Side-chain swaps in a minibinder against an allantoin operon regulator

The target is the negative regulator of allantoin and glyoxylate utilization operons. Its sequence is: MNAMPSEAEPACGLAASGDRGRRGASAAPSGVMDRTFAVLRLLAENADGLPISAIADRLGIPLSASHRLLSELAGHGVVQQERGHGDYRLTMRLVTLAFTYLARSGVTDIAQPVLDRLAARSGELVRLAVMDGDGANRSLTWVARAQGAQSGLRYDPEMGQVAPLSCSASGWAWLSTLGDEEALALVERQGFGPPEEFGPRAPRTPKALIQALRQTRRRGYAVAIQTFTPWMSAIAAPVRAPDGTACATIGIAGPLMRLPEEKLHGLAPLMLEAAAEMTQASLGSPLLNRALHGARNAMGRPR

The site consists mostly of loops, and the 77-residue minibinder facing it starts as: MRRYRLRVELRYGKSRRRYTFILDDDSKEPLTSDSVIVKKEDNSVIIKVGGDAVKFDLGKLKPEDVEVPVELKLISS

A model of the two together, with the target as the first chain:
Amino acid sequence: MNAMPSEAEPACGLAASGDRGRRGASAAPSGVMDRTFAVLRLLAENADGLPISAIADRLGIPLSASHRLLSELAGHGVVQQERGHGDYRLTMRLVTLAFTYLARSGVTDIAQPVLDRLAARSGELVRLAVMDGDGANRSLTWVARAQGAQSGLRYDPEMGQVAPLSCSASGWAWLSTLGDEEALALVERQGFGPPEEFGPRAPRTPKALIQALRQTRRRGYAVAIQTFTPWMSAIAAPVRAPDGTACATIGIAGPLMRLPEEKLHGLAPLMLEAAAEMTQASLGSPLLNRALHGARNAMGRPR
Amino acid sequence: MRRYRLRVELRYGKSRRRYTFILDDDSKEPLTSDSVIVKKEDNSVIIKVGGDAVKFDLGKLKPEDVEVPVELKLISS
């Protein structure tokens, strides 16, 4: 959020708290592929751009190697430098590639109609988030939306933003399908973030997070009020495979004045119905089923 | 009927959080960024435009320490 497009510091501000505290250890990427993805990630987290000196310093890569790598990426059209030898930033090349894949994954023709129906019935913004990554590096990304609100100020989030696991309804809904130790490990890696970055009700401790996850498990859905953002309320549920695993969530979000907590609980049956509908629709699409439920159904039993 | 994009940014210290909303309005005169009213009350910032509002609860942040630049752009008519 995407819901909350933040160009300077998405969720945890890893740029502000970077690896400088680990000086004396070899944390810098060393191979060309490692360096390439480190640069891409850094620039994605700093959409306004960064000068080459900051890129080299933050990644621990020699300036000359950084220049060669950025020149290669620019030659492939993935990054560009501002006129006058200014900052480097990502281009739309990666976004175009991601949208091409997304369009063929079944999200557009199978998942989107489910989101559209829930948005029409709830009258609010609906979003689909999908898990990405492996092990402790798993994260949740909002990849599709349907705007059901027809009047007033309507939240217009960008897709592709990583959900803050500790304080979003989508994060709680997904984490609630995991054990407490696994959920805490994921949040510890991502971070809880400073209070001014999130809303006033954001959990700031493992204990507060576990309490929220226990409530979520008890209800079967998550309710988050002014946790991710200072104006928003949201409800979300995991999209479960028949074996109970989930790598996706469906959620409804909007301004607190339109979605007070009591109304969110009233929307739960509609949302749970939509989550079940998404599961059923995905069973006929191997790519979508993998995206929503993970590789377990295709490659055995990953943990 | 005119459609606008409202961008609201909360700035506190080095933190910058940006939020985007869509608004439809049928007023005789087009709305501009000057039509957006930003009001700081107690622990909140209230953004009003075109007869609508959204309230940002700042929690323990002091309103005087938060800058709230806004931008309203016509995107279709």

Most contacts fall on target G152–D156, E196–P200 and T229–W231. All structures and binding outcomes here come from computation, not experiment. Each mutant is made from and compared with the baseline, the best design so far. Residues belong to the binder unless marked as the target's.

Y19 rests on target T229 and W231, D52 and V54 touch target L153, and L58 has no steady contact. Are Y19F, D52E, V54I and L58Y tolerated without loss of predicted affinity?

Prediction: Yes, affinity even improves, and this mutant becomes the baseline. Y58 reaches target P230, the other three keep their partners, and R17 gains target F228. An aromatic ring against proline may help, though no swap is isolated.

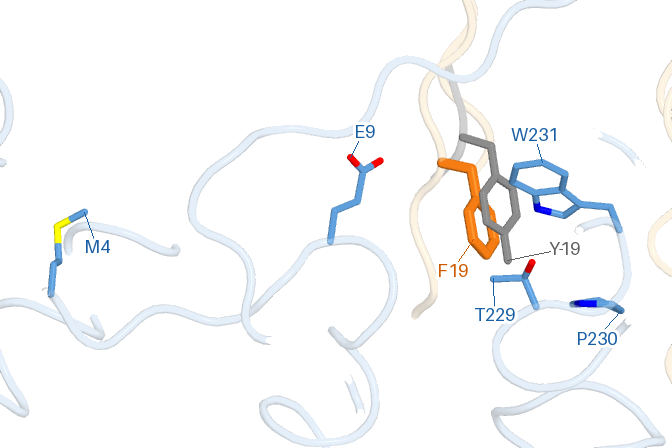
Y19F near target T229 and W231, with the old side chain gray, the new one orange and target residues blue. Only one of the repeated predictions is pictured each time, with dashes for its possible hydrogen bonds; only those that persist from model to model count as bonds in the text.

Y12 touches target E196, F56 and Y58 share target P230, and L74 lacks a partner. Does a mutant with Y12R, F56Y, Y58L and L74N gain or lose modelled affinity?

Prediction: It loses affinity. The pose shifts and L58 lets go of target P230, while R12 and Y56 hold their contacts. The missing ring at 58 is a plausible cause.

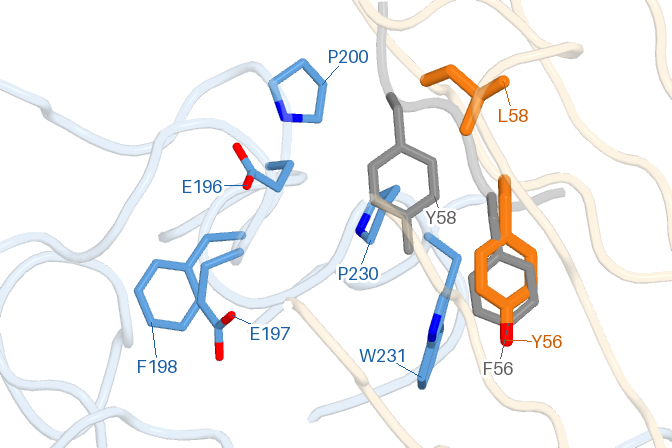
F56Y and Y58L near target P200, P230 and W231.

K55 only grazes target P230 and W231. If I introduce K55G, does computed binding go down?

Prediction: Yes, it drops. F56 and Y58 both lose their packing against target P230. Glycine is flexible and poorly suited to strands, so it probably loosens the segment presenting those rings.

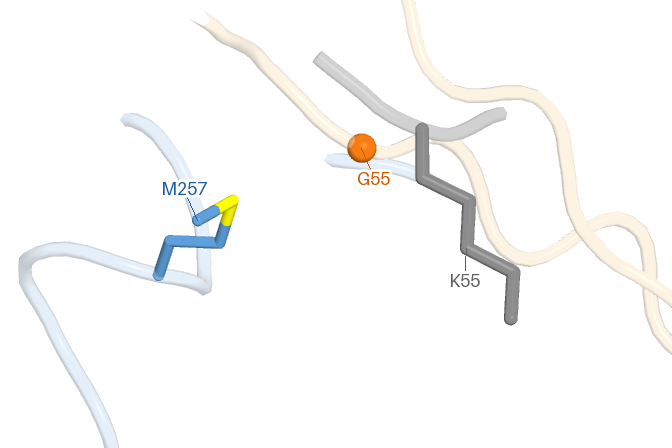
K55G near target M257.

L6 brushes target L153, F19 lies on target W231, T20 pairs backbones with target D156, and D24 forms a salt bridge with target R154. Do L6F, F19L, T20I and D24P damage the interface?

Prediction: Yes, binding likely suffers greatly. No reliable pose emerges. Proline may distort the strand while removing the salt bridge, but the other swaps could share the blame.

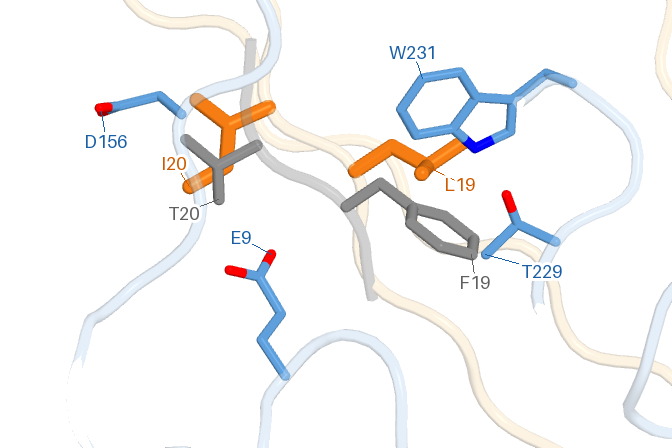
T20I and F19L laid onto the earlier pose, near target D156, T229 and W231.

I22 pairs backbones with target R154, Y58 covers target P230, and L6 and R18 make glancing contacts. Are L6E, R18F, I22L and Y58V tolerated without loss of predicted affinity?

Prediction: No, much affinity is lost. The binder sits differently, with F18 pairing with target D156 and L22 with target G152. This suggests a slipped strand register, and the packing on target P230 from position 58 is also gone.

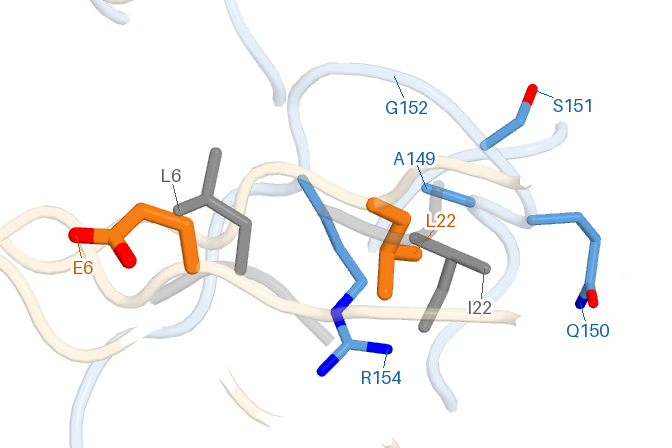
I22L and L6E near target S151, G152 and R154, with the old binder laid onto the new pose.

I54 sits against target L153 and W231, Y58 meets target P230, and the V49 and D57 side chains skim the surface. Do V49A, I54V, D57L and Y58Q raise or lower modelled affinity?

Prediction: They lower it sharply, leaving no dependable pose. The starting design docks with V54, so that swap alone seems an unlikely cause; several losses of nonpolar packing may add up.

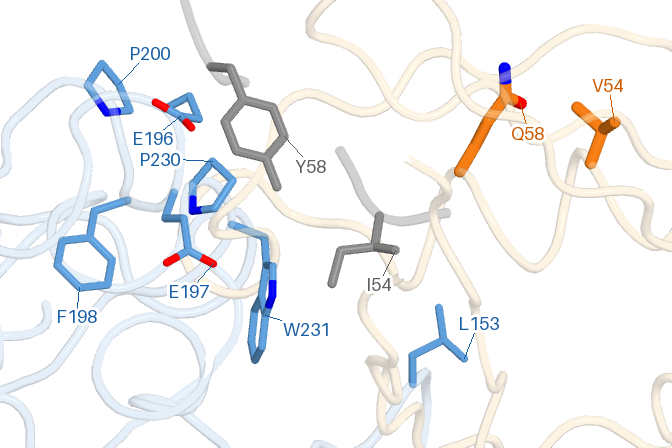
Y58Q and I54V laid onto the earlier pose, near target L153, P230 and W231.

Y12 touches target E196 and Y58 target P230, while D34 and L74 have no steady partners. If I introduce Y12R, D34E, Y58F and L74Q, does computed binding go down?

Prediction: No, it goes up, giving a new baseline. R12 hydrogen-bonds to the backbone of target E196 and F198, and I54 gains target P255. F58 keeps target P230, so the hydroxyl seems dispensable. Y12R also appears in an earlier losing mutant, without these bonds, so any benefit may depend on context.

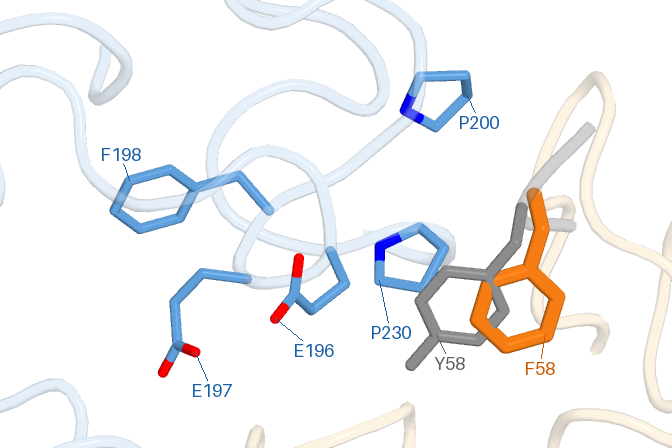
Y58F near target F198, P200 and P230.

R3 lies near the like-charged target R154, R16 has no steady contact, and F19 and I54 both meet target W231. Do R3D, R16Q, F19R and I54T harm the interface?

Prediction: Yes, binding likely suffers badly, and the binder cannot be placed reliably. Polar groups at two hydrophobic contacts probably outweigh any relief of charge repulsion.

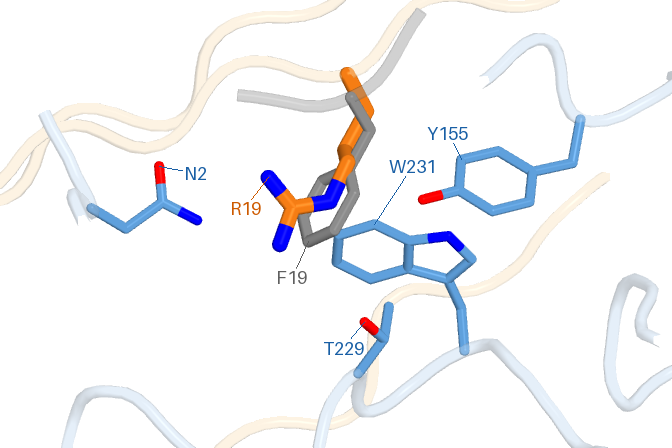
F19R near target Y155, T229 and W231.

S15 hydrogen-bonds to target E197, I22 leans on target D156, A53 grazes target L153, and F58 covers target P230. Are S15K, I22Q, A53D and F58E tolerated without loss of predicted affinity?

Prediction: No, affinity falls steeply. K15 forms a salt bridge with target E197 and Q22 adds hydrogen bonds, but the pose shifts and positions 56 and 58 leave target P230. The polar gains apparently cannot replace that packing.

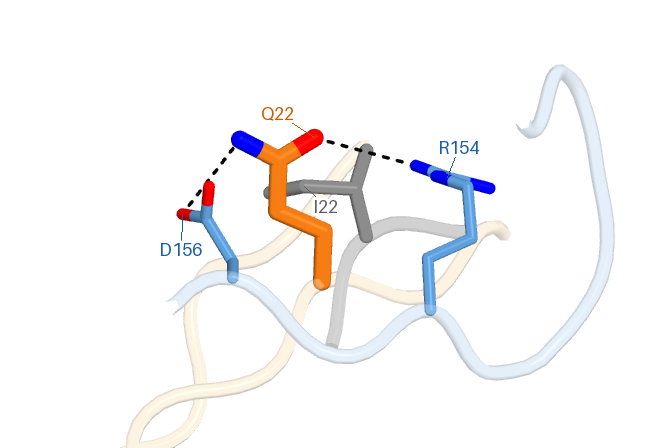
I22Q beside target R154 and D156.

I22 touches target D156, I54 nestles among target L153, W231 and P255, and K14 and K55 make faint contacts. Does a mutant with K14N, I22Q, I54Y and K55W gain or lose modelled affinity?

Prediction: It loses a great deal. In a shifted pose, Y54 keeps only target L153, and D57 loses its backbone bond to target P230. Tyrosine may be too bulky here.

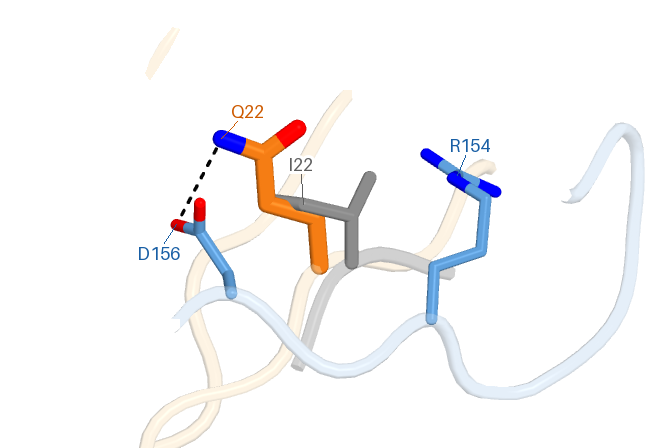
I22Q with target R154 and D156.

F56 and F58 rest on target P230, K55 brushes it, and P69 lacks a partner. Do K55E, F56W, F58L and P69K damage the interface?

Prediction: Yes, binding likely suffers. W56 retains target P230 and W231, but L58 makes no lasting contact and I54 loses target P255. This again suggests that 58 needs a ring.

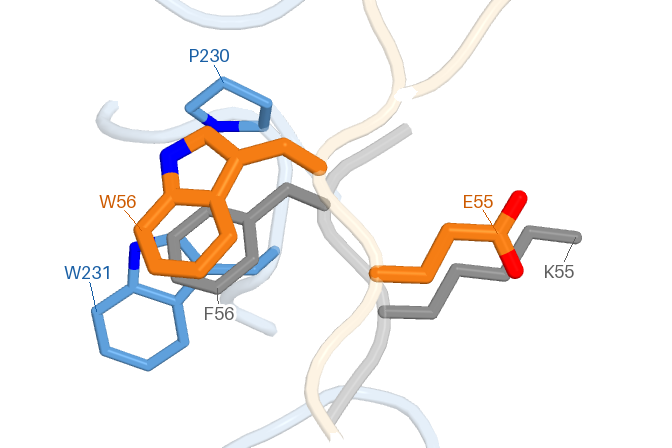
F56W and K55E near target P230 and W231.

T20 pairs with target D156, E52 touches target G152 and L153, F56 spans target P230 and W231, and R16 has no steady partner. Are R16A, T20E, E52D and F56D tolerated without loss of predicted affinity?

Prediction: No, the loss is large, with no trustworthy pose. Likely reasons are a charge replacing the ring at 56 and repulsion between E20 and target D156.

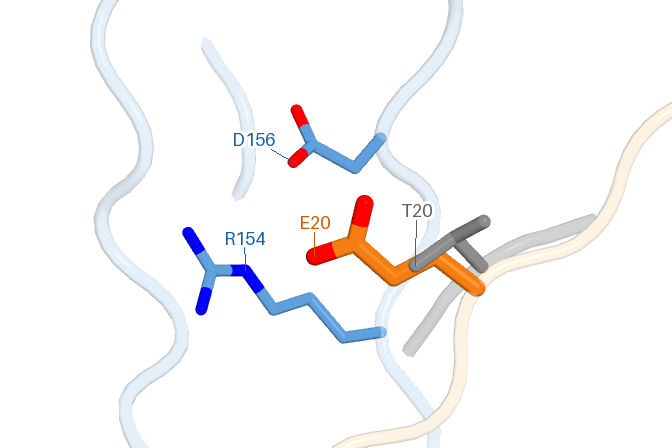
T20E near target R154 and D156.

R3 is close to target R154, E52 and I54 touch target L153, and F56 spans target P230 and W231. Do R3L, E52V, I54M and F56I raise or lower modelled affinity?

Prediction: They lower it greatly. V52 hardly reaches the target, M54 loses target P255, and I56 loses target W231. Shape seems to matter as well as hydrophobicity.

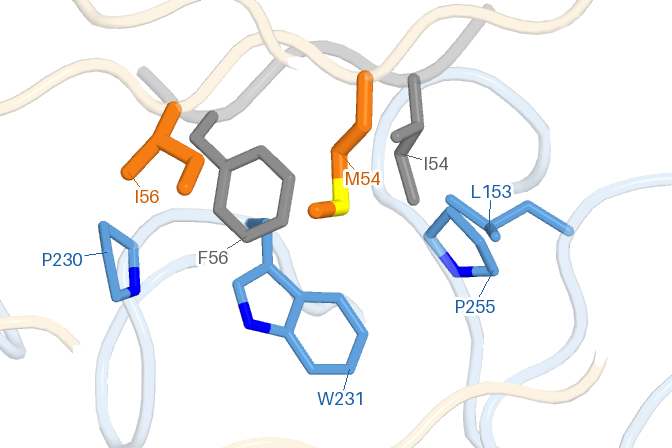
I54M and F56I near target L153, P230, W231 and P255.

K73 makes no steady contact with the target. If I introduce K73E, does computed binding go down?

Prediction: No, it goes up, and the swap joins the baseline. E73 has no lasting partner either, so contacts do not explain the gain.

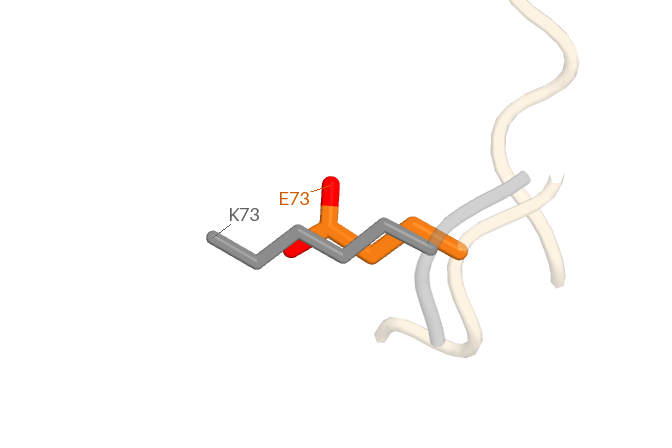
K73E, with no target residue close enough to draw.

F21 lies against target L153, R154, Y155 and W231. Does F21K harm the interface?

Prediction: Yes, binding likely suffers severely. This swap alone leaves no reliable pose. The ring bridges two target loops, a job that flexible, charged lysine probably cannot do.

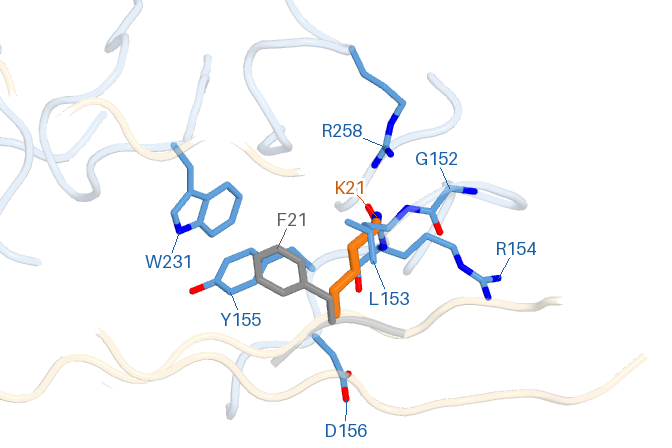
F21K laid onto the earlier pose, near target L153, Y155 and W231.

R17 lies along target E197 and F228 and hydrogen-bonds to their backbones. Is R17D tolerated without loss of predicted affinity?

Prediction: No, affinity is lost. The binder adopts another pose, with D17 meeting target T229 and W231. Aspartate lacks arginine's reach and hydrogen-bond donors, and target E197 may repel it.

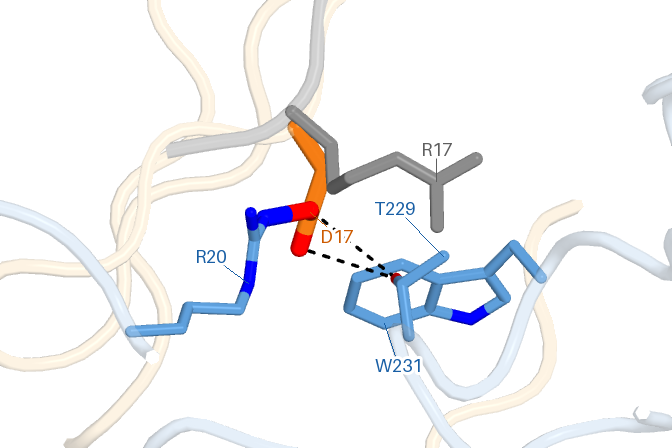
R17D near target T229 and W231, with the old binder laid onto the new pose.

The best design carries Y12R, Y19F, D34E, E52 from D52E, V54I, L58F, K73E and L74Q, and is predicted to bind far better than the start: MRRYRLRVELRRGKSRRRFTFILDDDSKEPLTSESVIVKKEDNSVIIKVGGEAIKFDFGKLKPEDVEVPVELEQISS

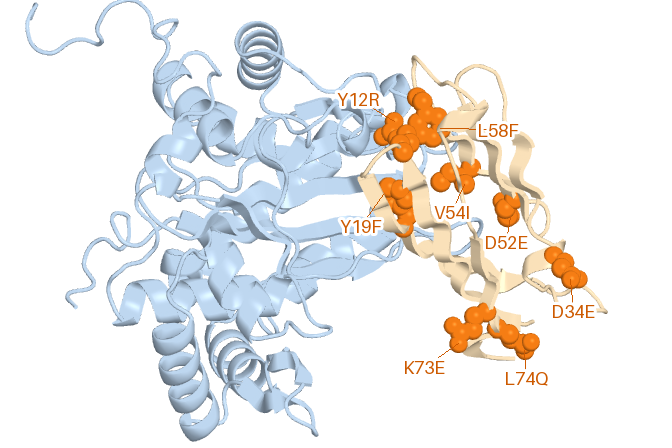
The final complex, with the target pale blue, the binder pale orange and side chains that differ from the start as orange spheres.

The predictions favor a binder that pairs backbones with the target, through T20 and I22 to target D156 and R154 and through D57 to target P230, and surrounds target W231 with nonpolar side chains. F21 has the clearest support, while grouped swaps point to phenylalanine at 19 and 56, isoleucine at 54, and an aromatic ring at 58 against target P230.

Around that core, they favor arginine at 17, and perhaps 12, to bond with the backbone near target E197, and they retain D24 opposite target R154. Glutamate beats lysine at 73 for reasons unknown. They disfavor charges at the nonpolar positions, glycine at 55 and probably extra bulk at 54.